The target is ribose 5-phosphate isomerase B from Chloroflexota.

Target sequence: MMKIAIGNDHRGYALKKKIVKWLGEHGHDVNDFGAHSEESADYPDFAHAVAGAIANGEVDRGILICGTGIGMCMTANKLKGIRAALCYKSEYAVLARQHNDANILCLGELNGDEHNLEVLRAFINTAFEGGRHQCRVDKIAGCY

Starting minibinder: HHPSSEGDTEEEREQKRFYRRTMRRIRRAWMRALRKSTDPEDRRELLRNMRSIGLVTAEEAEALQ

Predicted structure:
């Protein structure tokens, strides 16, 4: 199975616990970077930690959760080698994997736990298609 | 043949240094949580997580119990 890094701010803490449980039940190895409670926390540190673990080859996928997911996504995408996708629908998570080789999923707590778990499942279970998509994916980091 | 030579450049080295600084901030947050925790099971879980992400060694975790 995969090694998966997860990070959250205080608003994402409850959902993170559900996700960690689901991933463990499905045989994945989870590295939980925090935050460790619902006390207020600055989301960029967790986005940087998860993105860094991906970029350094320490884990296979990342999950980042905040209120809307937007801040996590913006922050993660600042690092070279990161393709973070903010997904509110499972069909977008499928496409982000199939076409864009997304390595980090960003979730907004505001989307609701049932929808976010559907999105998570799609992200985890969908393979990159490769082929014609590879050359476009390679261009994403072309600015570095 | 790498897609970007910047992977082996000063930029890549700077990103790794930034990651190490980030992890020091993460470690401080986990250590604060550990110091506040009085429940032995909660403390063991905190230490397990810290070990899993490389913040402490097995030896350090034992000393912090």

All structures and effects described here are computed, with each outcome coming from a comparison of predicted interfaces rather than a measurement.

## Trial 1: The N-terminal end

Problem: With the starting binder as the reference, what do Glu6Asp, Glu11Gln and Phe18Ala do?

Solution: Predicted affinity falls sharply. Glu6, in a loop, and Glu11, in the first helix, both rested against target Tyr144. Asp6 finds no lasting partner, and Gln11 only grazes target Lys80. Further along the helix, Ala18 cannot replace Phe18's contact with target His48. The lost ring may matter, but three contacts vanish together.

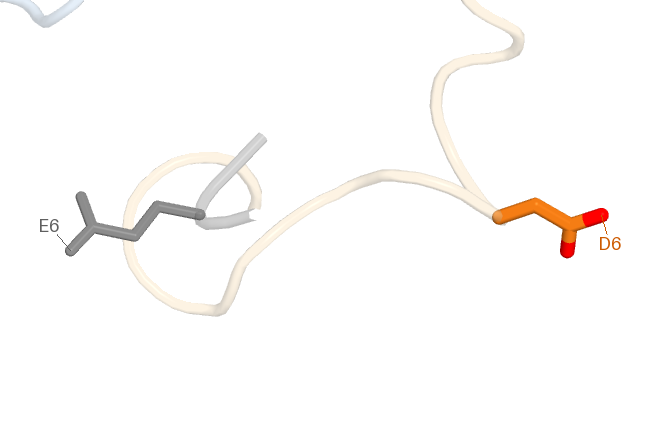
Glu6Asp, with the old binder overlaid on the new pose, in the close-up colours of gray for old, orange for new and blue for target residues, none of which is near enough to draw here. Each close-up shows one of several predicted models, with close polar atoms joined by dashes; the description keeps to bonds found in a majority of the models.

## Trial 2: Polar side chains in both helices

Problem: How does the binder respond to Ile26Asn, Ala33Arg and Ser52Glu?

Solution: Predicted affinity falls steeply, and the binder cannot be placed reliably. In the reference, Ile26 sits against target Asp45, Phe46 and Ala49, Ala33 meets target His36, and Ser52, in the second helix, brushes target Asn31. Polar asparagine probably suits Ile26's largely nonpolar patch poorly, though the other changes may contribute.

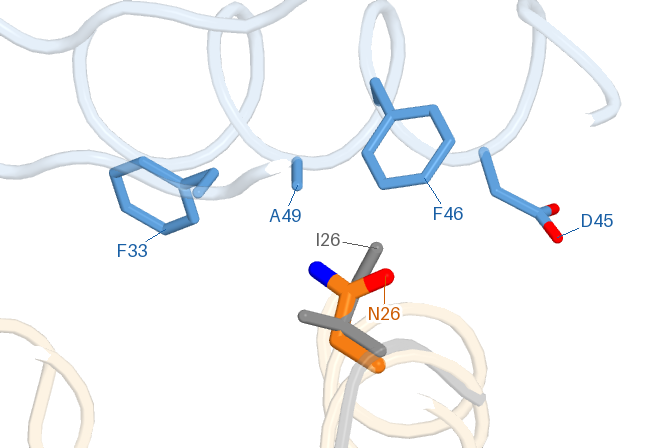
Ile26Asn overlaid on the earlier pose, beside target Phe33, Asp45, Phe46 and Ala49.

## Trial 3: Resizing two hydrophobic residues

Problem: What follows from Phe18Trp and Ile53Val?

Solution: There is a large fall in predicted affinity. Trp18 still meets target His48, and Val53 keeps target Asn31 and Phe33 while adding Asp32. Elsewhere, binder Leu46 and Asn49 reach target His36, but binder Ile26, Trp30 and Ala33 lose target Ala49, Gly34 and His36, respectively. The first helix may sit less snugly, although these mixed contacts hardly explain so large an effect.

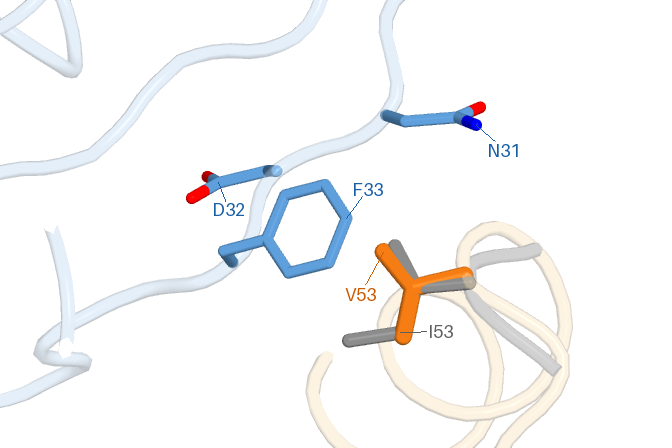
Ile53Val beside target Asn31, Asp32 and Phe33.

## Trial 4: Larger side chains on the first helix

Problem: What happens with Glu11Tyr, Thr22Met and Met23Trp?

Solution: Predicted affinity falls a long way, with no dependable pose. Glu11 had touched target Tyr144, Met23 had touched target Phe33, and Thr22 had nestled against target Asp45, His48 and Ala49. All three replacements are bigger, so crowding is a plausible cause.

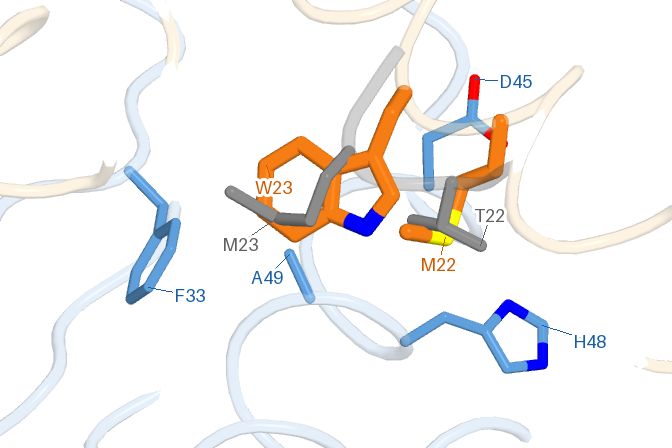
Thr22Met and Met23Trp with target Phe33, Asp45, His48 and Ala49.

## Trial 5: Two neighbouring rings

Problem: How do Phe18Ile and Tyr19Asn affect the design?

Solution: Predicted affinity falls heavily, and the binder's position becomes uncertain. Phe18 had covered target His48. Tyr19 had lain across target Ala49, Gly52 and Glu58, hydrogen bonding to the last. Small helix residues such as alanine and glycine leave room for a flat ring, and short asparagine is unlikely to cover the same surface.

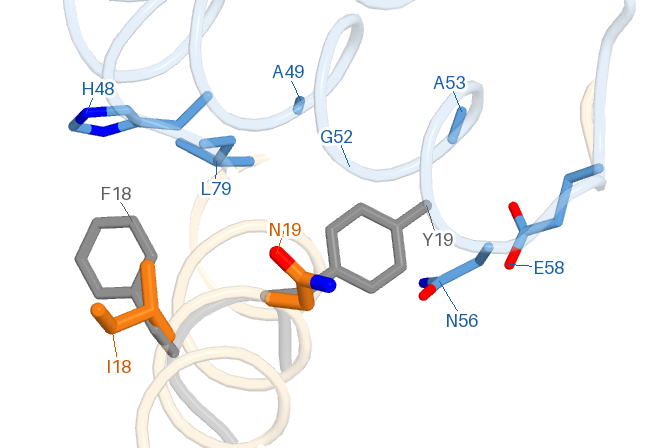
Tyr19Asn and Phe18Ile overlaid on the earlier pose, near target His48, Ala49, Gly52 and Glu58.

## Trial 6: A proline and two positive charges

Problem: What is the effect of Glu6Pro, Met23Arg and Ser52Lys?

Solution: Predicted affinity rises, and this design becomes the reference. Arg23 trades methionine's contact with target Phe33 for a salt bridge to target Glu58. Where serine only skimmed target Asn31, Lys52 lies against it and forms a salt bridge with target Asp29. Pro6 gives up target Tyr144.

Binder Tyr19 also gains target Asn56 and binder Leu46 gains target His36, while Thr22 loses target Asp45. Pairing long, positive side chains with the target's acids is the likeliest benefit.

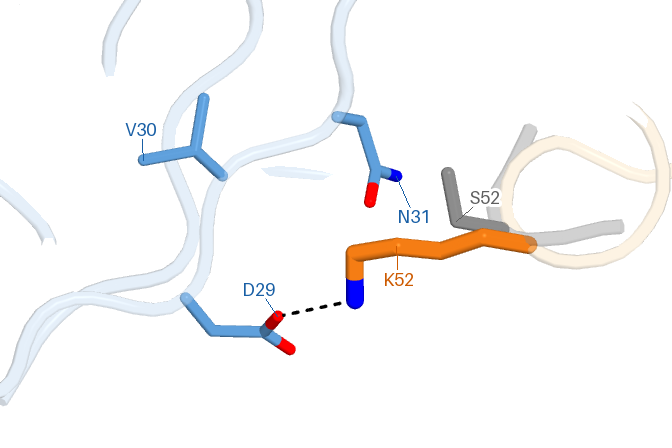
Ser52Lys beside target Asp29, Val30 and Asn31.

## Trial 7: Positions 11, 15 and 26

Problem: What comes of Glu11Arg, Gln15Ala and Ile26Lys?

Solution: Predicted affinity falls sharply, and no trustworthy pose emerges. Glu11 was only loosely near target Lys80 and Tyr144, but Gln15 contacted target Leu79 and Lys80 and hydrogen bonded to the Lys80 backbone, which an alanine side chain cannot do. Lys26 brings a charge to isoleucine's spot against target Phe46 and Ala49, probably a poor match even with Asp45 nearby.

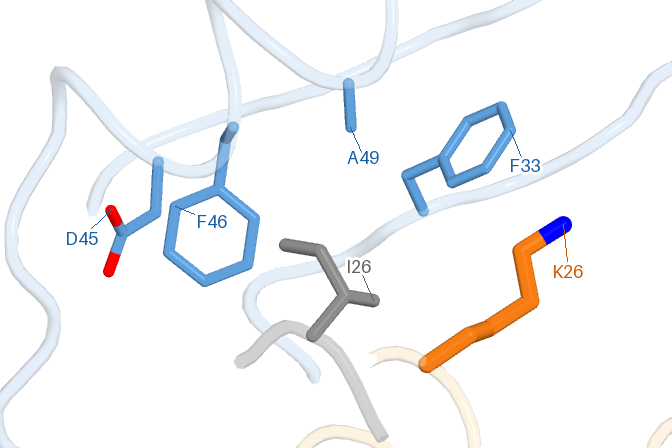
Ile26Lys overlaid on the earlier pose, with target Phe33, Asp45, Phe46 and Ala49.

## Trial 8: Three charged residues

Problem: How does the design fare with Glu11Tyr, Lys16Asp and Lys52Ser?

Solution: The fall in predicted affinity is large, and the docking is unresolved. Glu11 had little contact with the target, and Lys16 merely brushed target Asn56. The clearest sacrifice is Lys52's salt bridge to target Asp29. Asp16 also adds negative charge, which may be unwelcome on this acidic face.

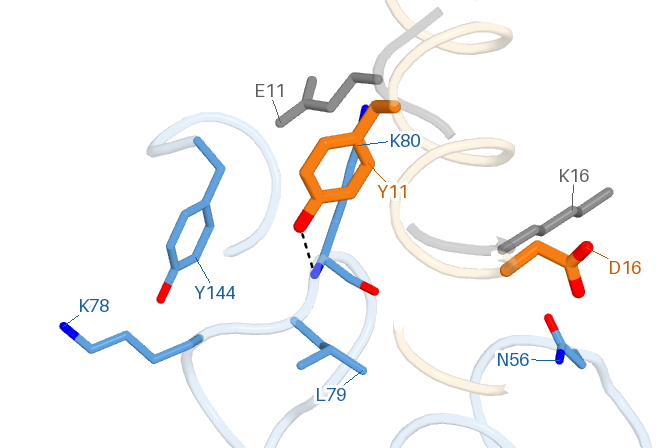
Glu11Tyr and Lys16Asp near target Asn56, Leu79, Lys80 and Tyr144.

## Trial 9: Positions 22, 30 and 52

Problem: What do Thr22Ala, Trp30Phe and Lys52Ala do together?

Solution: Predicted affinity falls steeply. The binder shifts, and none of the new residues holds a contact. Thr22 had met target His48 and Ala49, and Lys52 had paired with target Asp29. Trp30 had rested on target Phe33, Gly34 and His36 and hydrogen bonded to the Phe33 backbone; phenylalanine lacks tryptophan's ring NH for such a bond. Salt bridges from binder Glu12 to target Lys80 and binder Lys36 to target Glu39 also disappear.

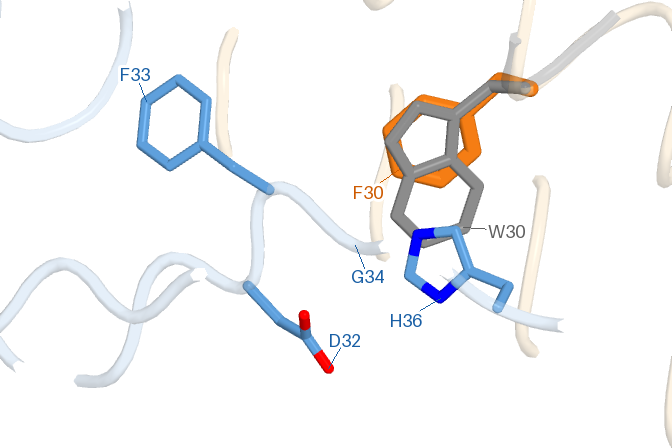
Trp30Phe with target Asp32, Phe33, Gly34 and His36.

## Trial 10: One helical turn apart

Problem: What results from Arg23Ser and Ile26Val?

Solution: Predicted affinity falls by a wide margin, leaving the pose in doubt. Serine has neither the charge nor the reach for Arg23's salt bridge to target Glu58. Valine stays hydrophobic but, with one carbon fewer, may fill the space by target Phe46 and Ala49 less well.

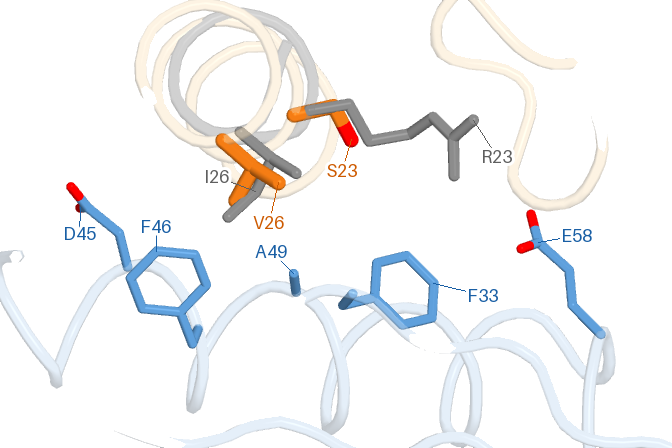
Ile26Val and Arg23Ser with target Phe33, Asp45, Phe46, Ala49 and Glu58.

## Trial 11: Rings at positions 25 and 52

Problem: How does the interface take Arg25Phe and Lys52His?

Solution: Predicted affinity falls greatly, without a credible pose. Arg25 and Lys52 had formed salt bridges with target Asp45 and Asp29, respectively. Phenylalanine is uncharged and histidine mostly so at neutral pH, which probably leaves both acids without their partners.

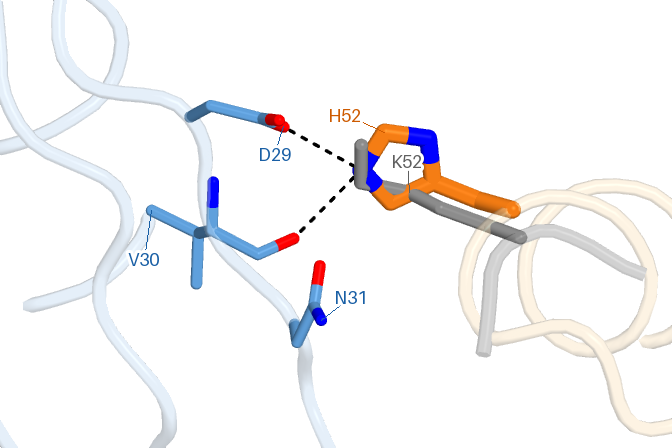
Lys52His beside target Asp29, Val30 and Asn31.

## Trial 12: Three asparagines

Problem: Where do Phe18Asn, Tyr19Asn and Arg25Asn leave the binder?

Solution: Predicted affinity again falls sharply, and the placement is unreliable. Phe18 had touched target His48, Tyr19 had stretched from target Ala49 to Glu58, and Arg25 had paired with target Asp45. Asparagine offers neither a ring nor a charge, and its low helix propensity could also unsettle the first helix.

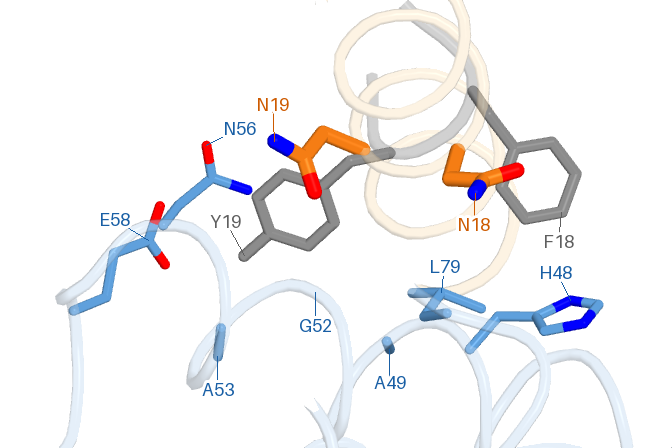
Tyr19Asn and Phe18Asn overlaid on the earlier pose, near target His48, Ala49, Gly52 and Glu58.

## Trial 13: Positions 26, 30 and 52

Problem: What happens when Ile26Val accompanies Trp30Phe and Lys52Ala?

Solution: Predicted affinity falls as the binder slides to a different pose. Val26 keeps target Ala49 but leaves Asp45 and Phe46 for Gly52 and a backbone hydrogen bond to Asn56. Phe30 abandons the target's Phe33 loop for its Gly52, Ala55 and Asn56. Ala52 has no stable contact, and the salt bridges to target Asp29, Asp45 and Glu39 are lost. The new contacts apparently cannot compensate.

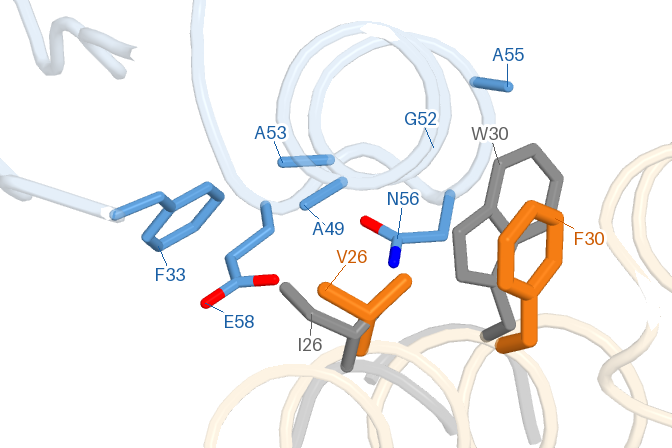
Trp30Phe and Ile26Val, with the old binder overlaid on the new pose, near target Phe33, Ala49, Gly52, Ala55 and Asn56.

## Trial 14: Two starting residues

Problem: What do the reversions Arg23Met and Lys52Ser do while Pro6 stays?

Solution: Predicted affinity falls substantially. Met23 contacts target Phe33 and Ala49, and Ser52 just grazes target Asn31, but the salt bridges to target Glu58 and Asp29 are gone. This suggests that the gain in trial 6 depends on Arg23, Lys52 or both, and that proline alone is not enough.

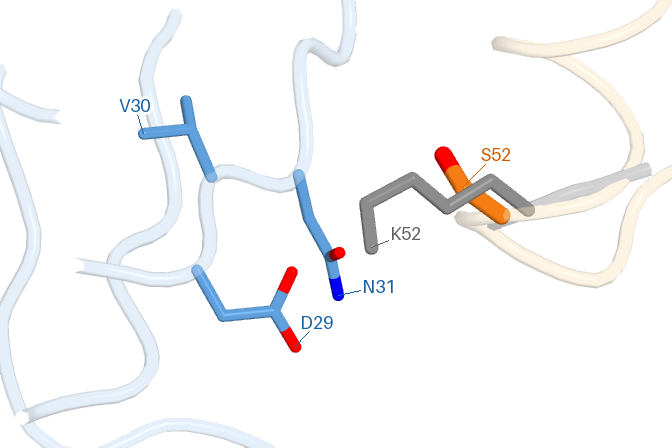
Lys52Ser beside target Asp29, Val30 and Asn31.

## Trial 15: Positions 25, 36 and 46

Problem: What is the outcome of Arg25Asn, Lys36Tyr and Leu46Thr?

Solution: Predicted affinity falls. Asn25 hardly reaches target Asp45, Tyr36 loses lysine's salt bridge to target Glu39, and Thr46, in the second helix, loses leucine's contact with target His36. Binder Lys52 picks up target Val30, seemingly too little to offset two missing charge pairs.

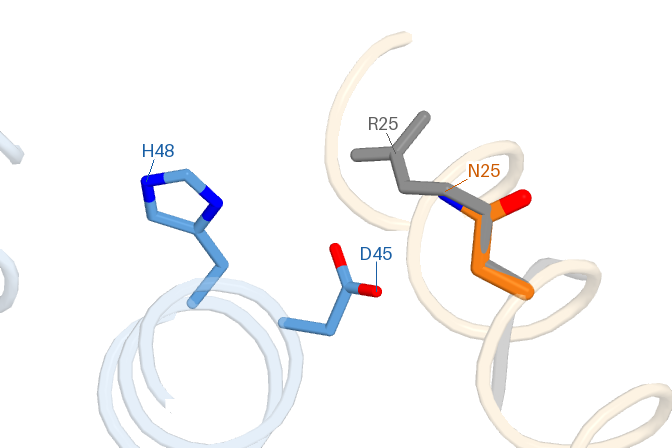
Arg25Asn with target Asp45 and His48.

## Trial 16: Along one helix face

Problem: How do Arg25Lys and Ala29His change things?

Solution: Predicted affinity rises, making this the new reference. Lys25 preserves the salt bridge to target Asp45. Ala29 had scarcely reached target Phe46, whereas His29 sits against both Phe46 and target Ala35 and hydrogen bonds to the backbone of target His36. A polar ring that fills spare room is an appealing explanation, though neither change is tested alone.

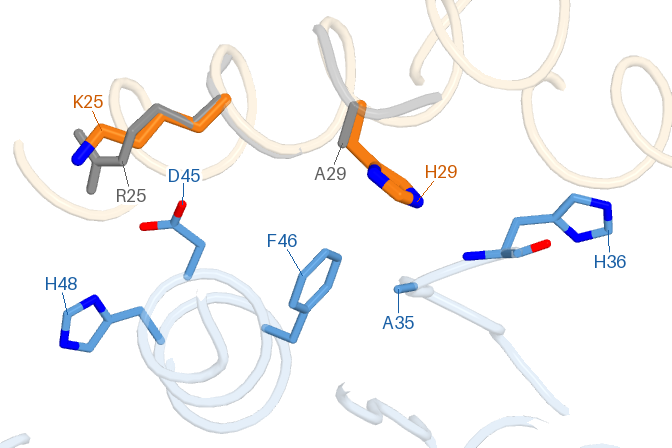
Ala29His and Arg25Lys with target Ala35, His36, Asp45, Phe46 and His48.

## Trial 17: Positions 15 and 52

Problem: What do Gln15Tyr and Lys52Leu bring?

Solution: Predicted affinity falls sharply, and the binder moves. Tyr15 only brushes target Leu79, losing glutamine's hydrogen bond to the target Lys80 backbone. Leu52 skims target Val30 and Asn31 but cannot pair with Asp29. Binder Glu12 also loses its salt bridge to target Lys80, and Tyr19 leaves target Ala49 and Ala53. The polar links may have held the helices in register.

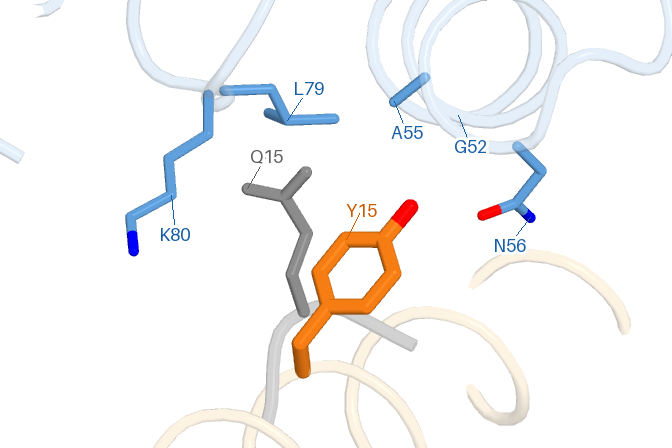
Gln15Tyr near target Asn56, Leu79 and Lys80.

## What this target wants

The best design is the one from trial 16, carrying Glu6Pro, Met23Arg, Arg25Lys, Ala29His and Ser52Lys. Its predicted affinity is far above that of the start, and its interface is modelled with confidence.

Final binder: HHPSSPGDTEEEREQKRFYRRTRRKIRRHWMRALRKSTDPEDRRELLRNMRKIGLVTAEEAEALQ

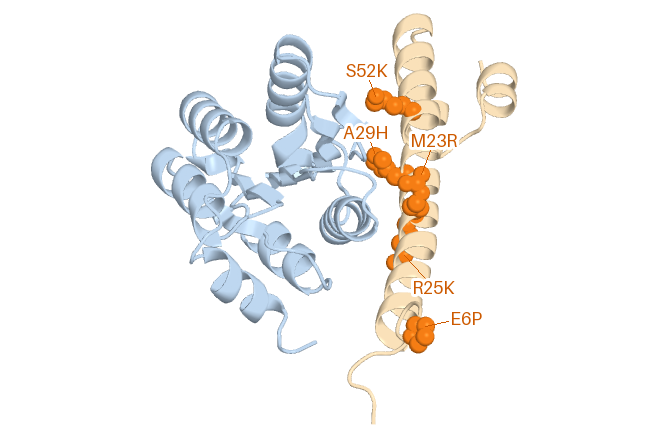
The final complex, with the target pale blue, the binder pale orange and the side chains that differ from the start as orange spheres.

The predictions favor a closely fitted first helix. Binder Phe18 and Tyr19 lay rings on the target helix around His48 and Gly52, compact Thr22 meets target Ala49, and hydrophobic Ile26 covers target Phe46. Binder His29 and Trp30 combine ring contacts with hydrogen bonds to the backbone of the target's Phe33 to His36 loop, which Leu46 and Ile53 support from the second helix. Gln15 supplies another hydrogen bond, to the target Lys80 backbone.

Around this core, they favor complementary charges: binder Lys25, Lys36 and Lys52 for target Asp45, Glu39 and Asp29, and binder Glu12 for target Lys80. Arg23 is less certain, since its salt bridge to target Glu58 is not evident in the final model.

The predictions disfavor neutralizing those positive charges, replacing the rings at binder positions 18, 19 and 30, and making position 26 smaller or polar. Every trial combines changes, so these preferences are inferred from patterns across the designs.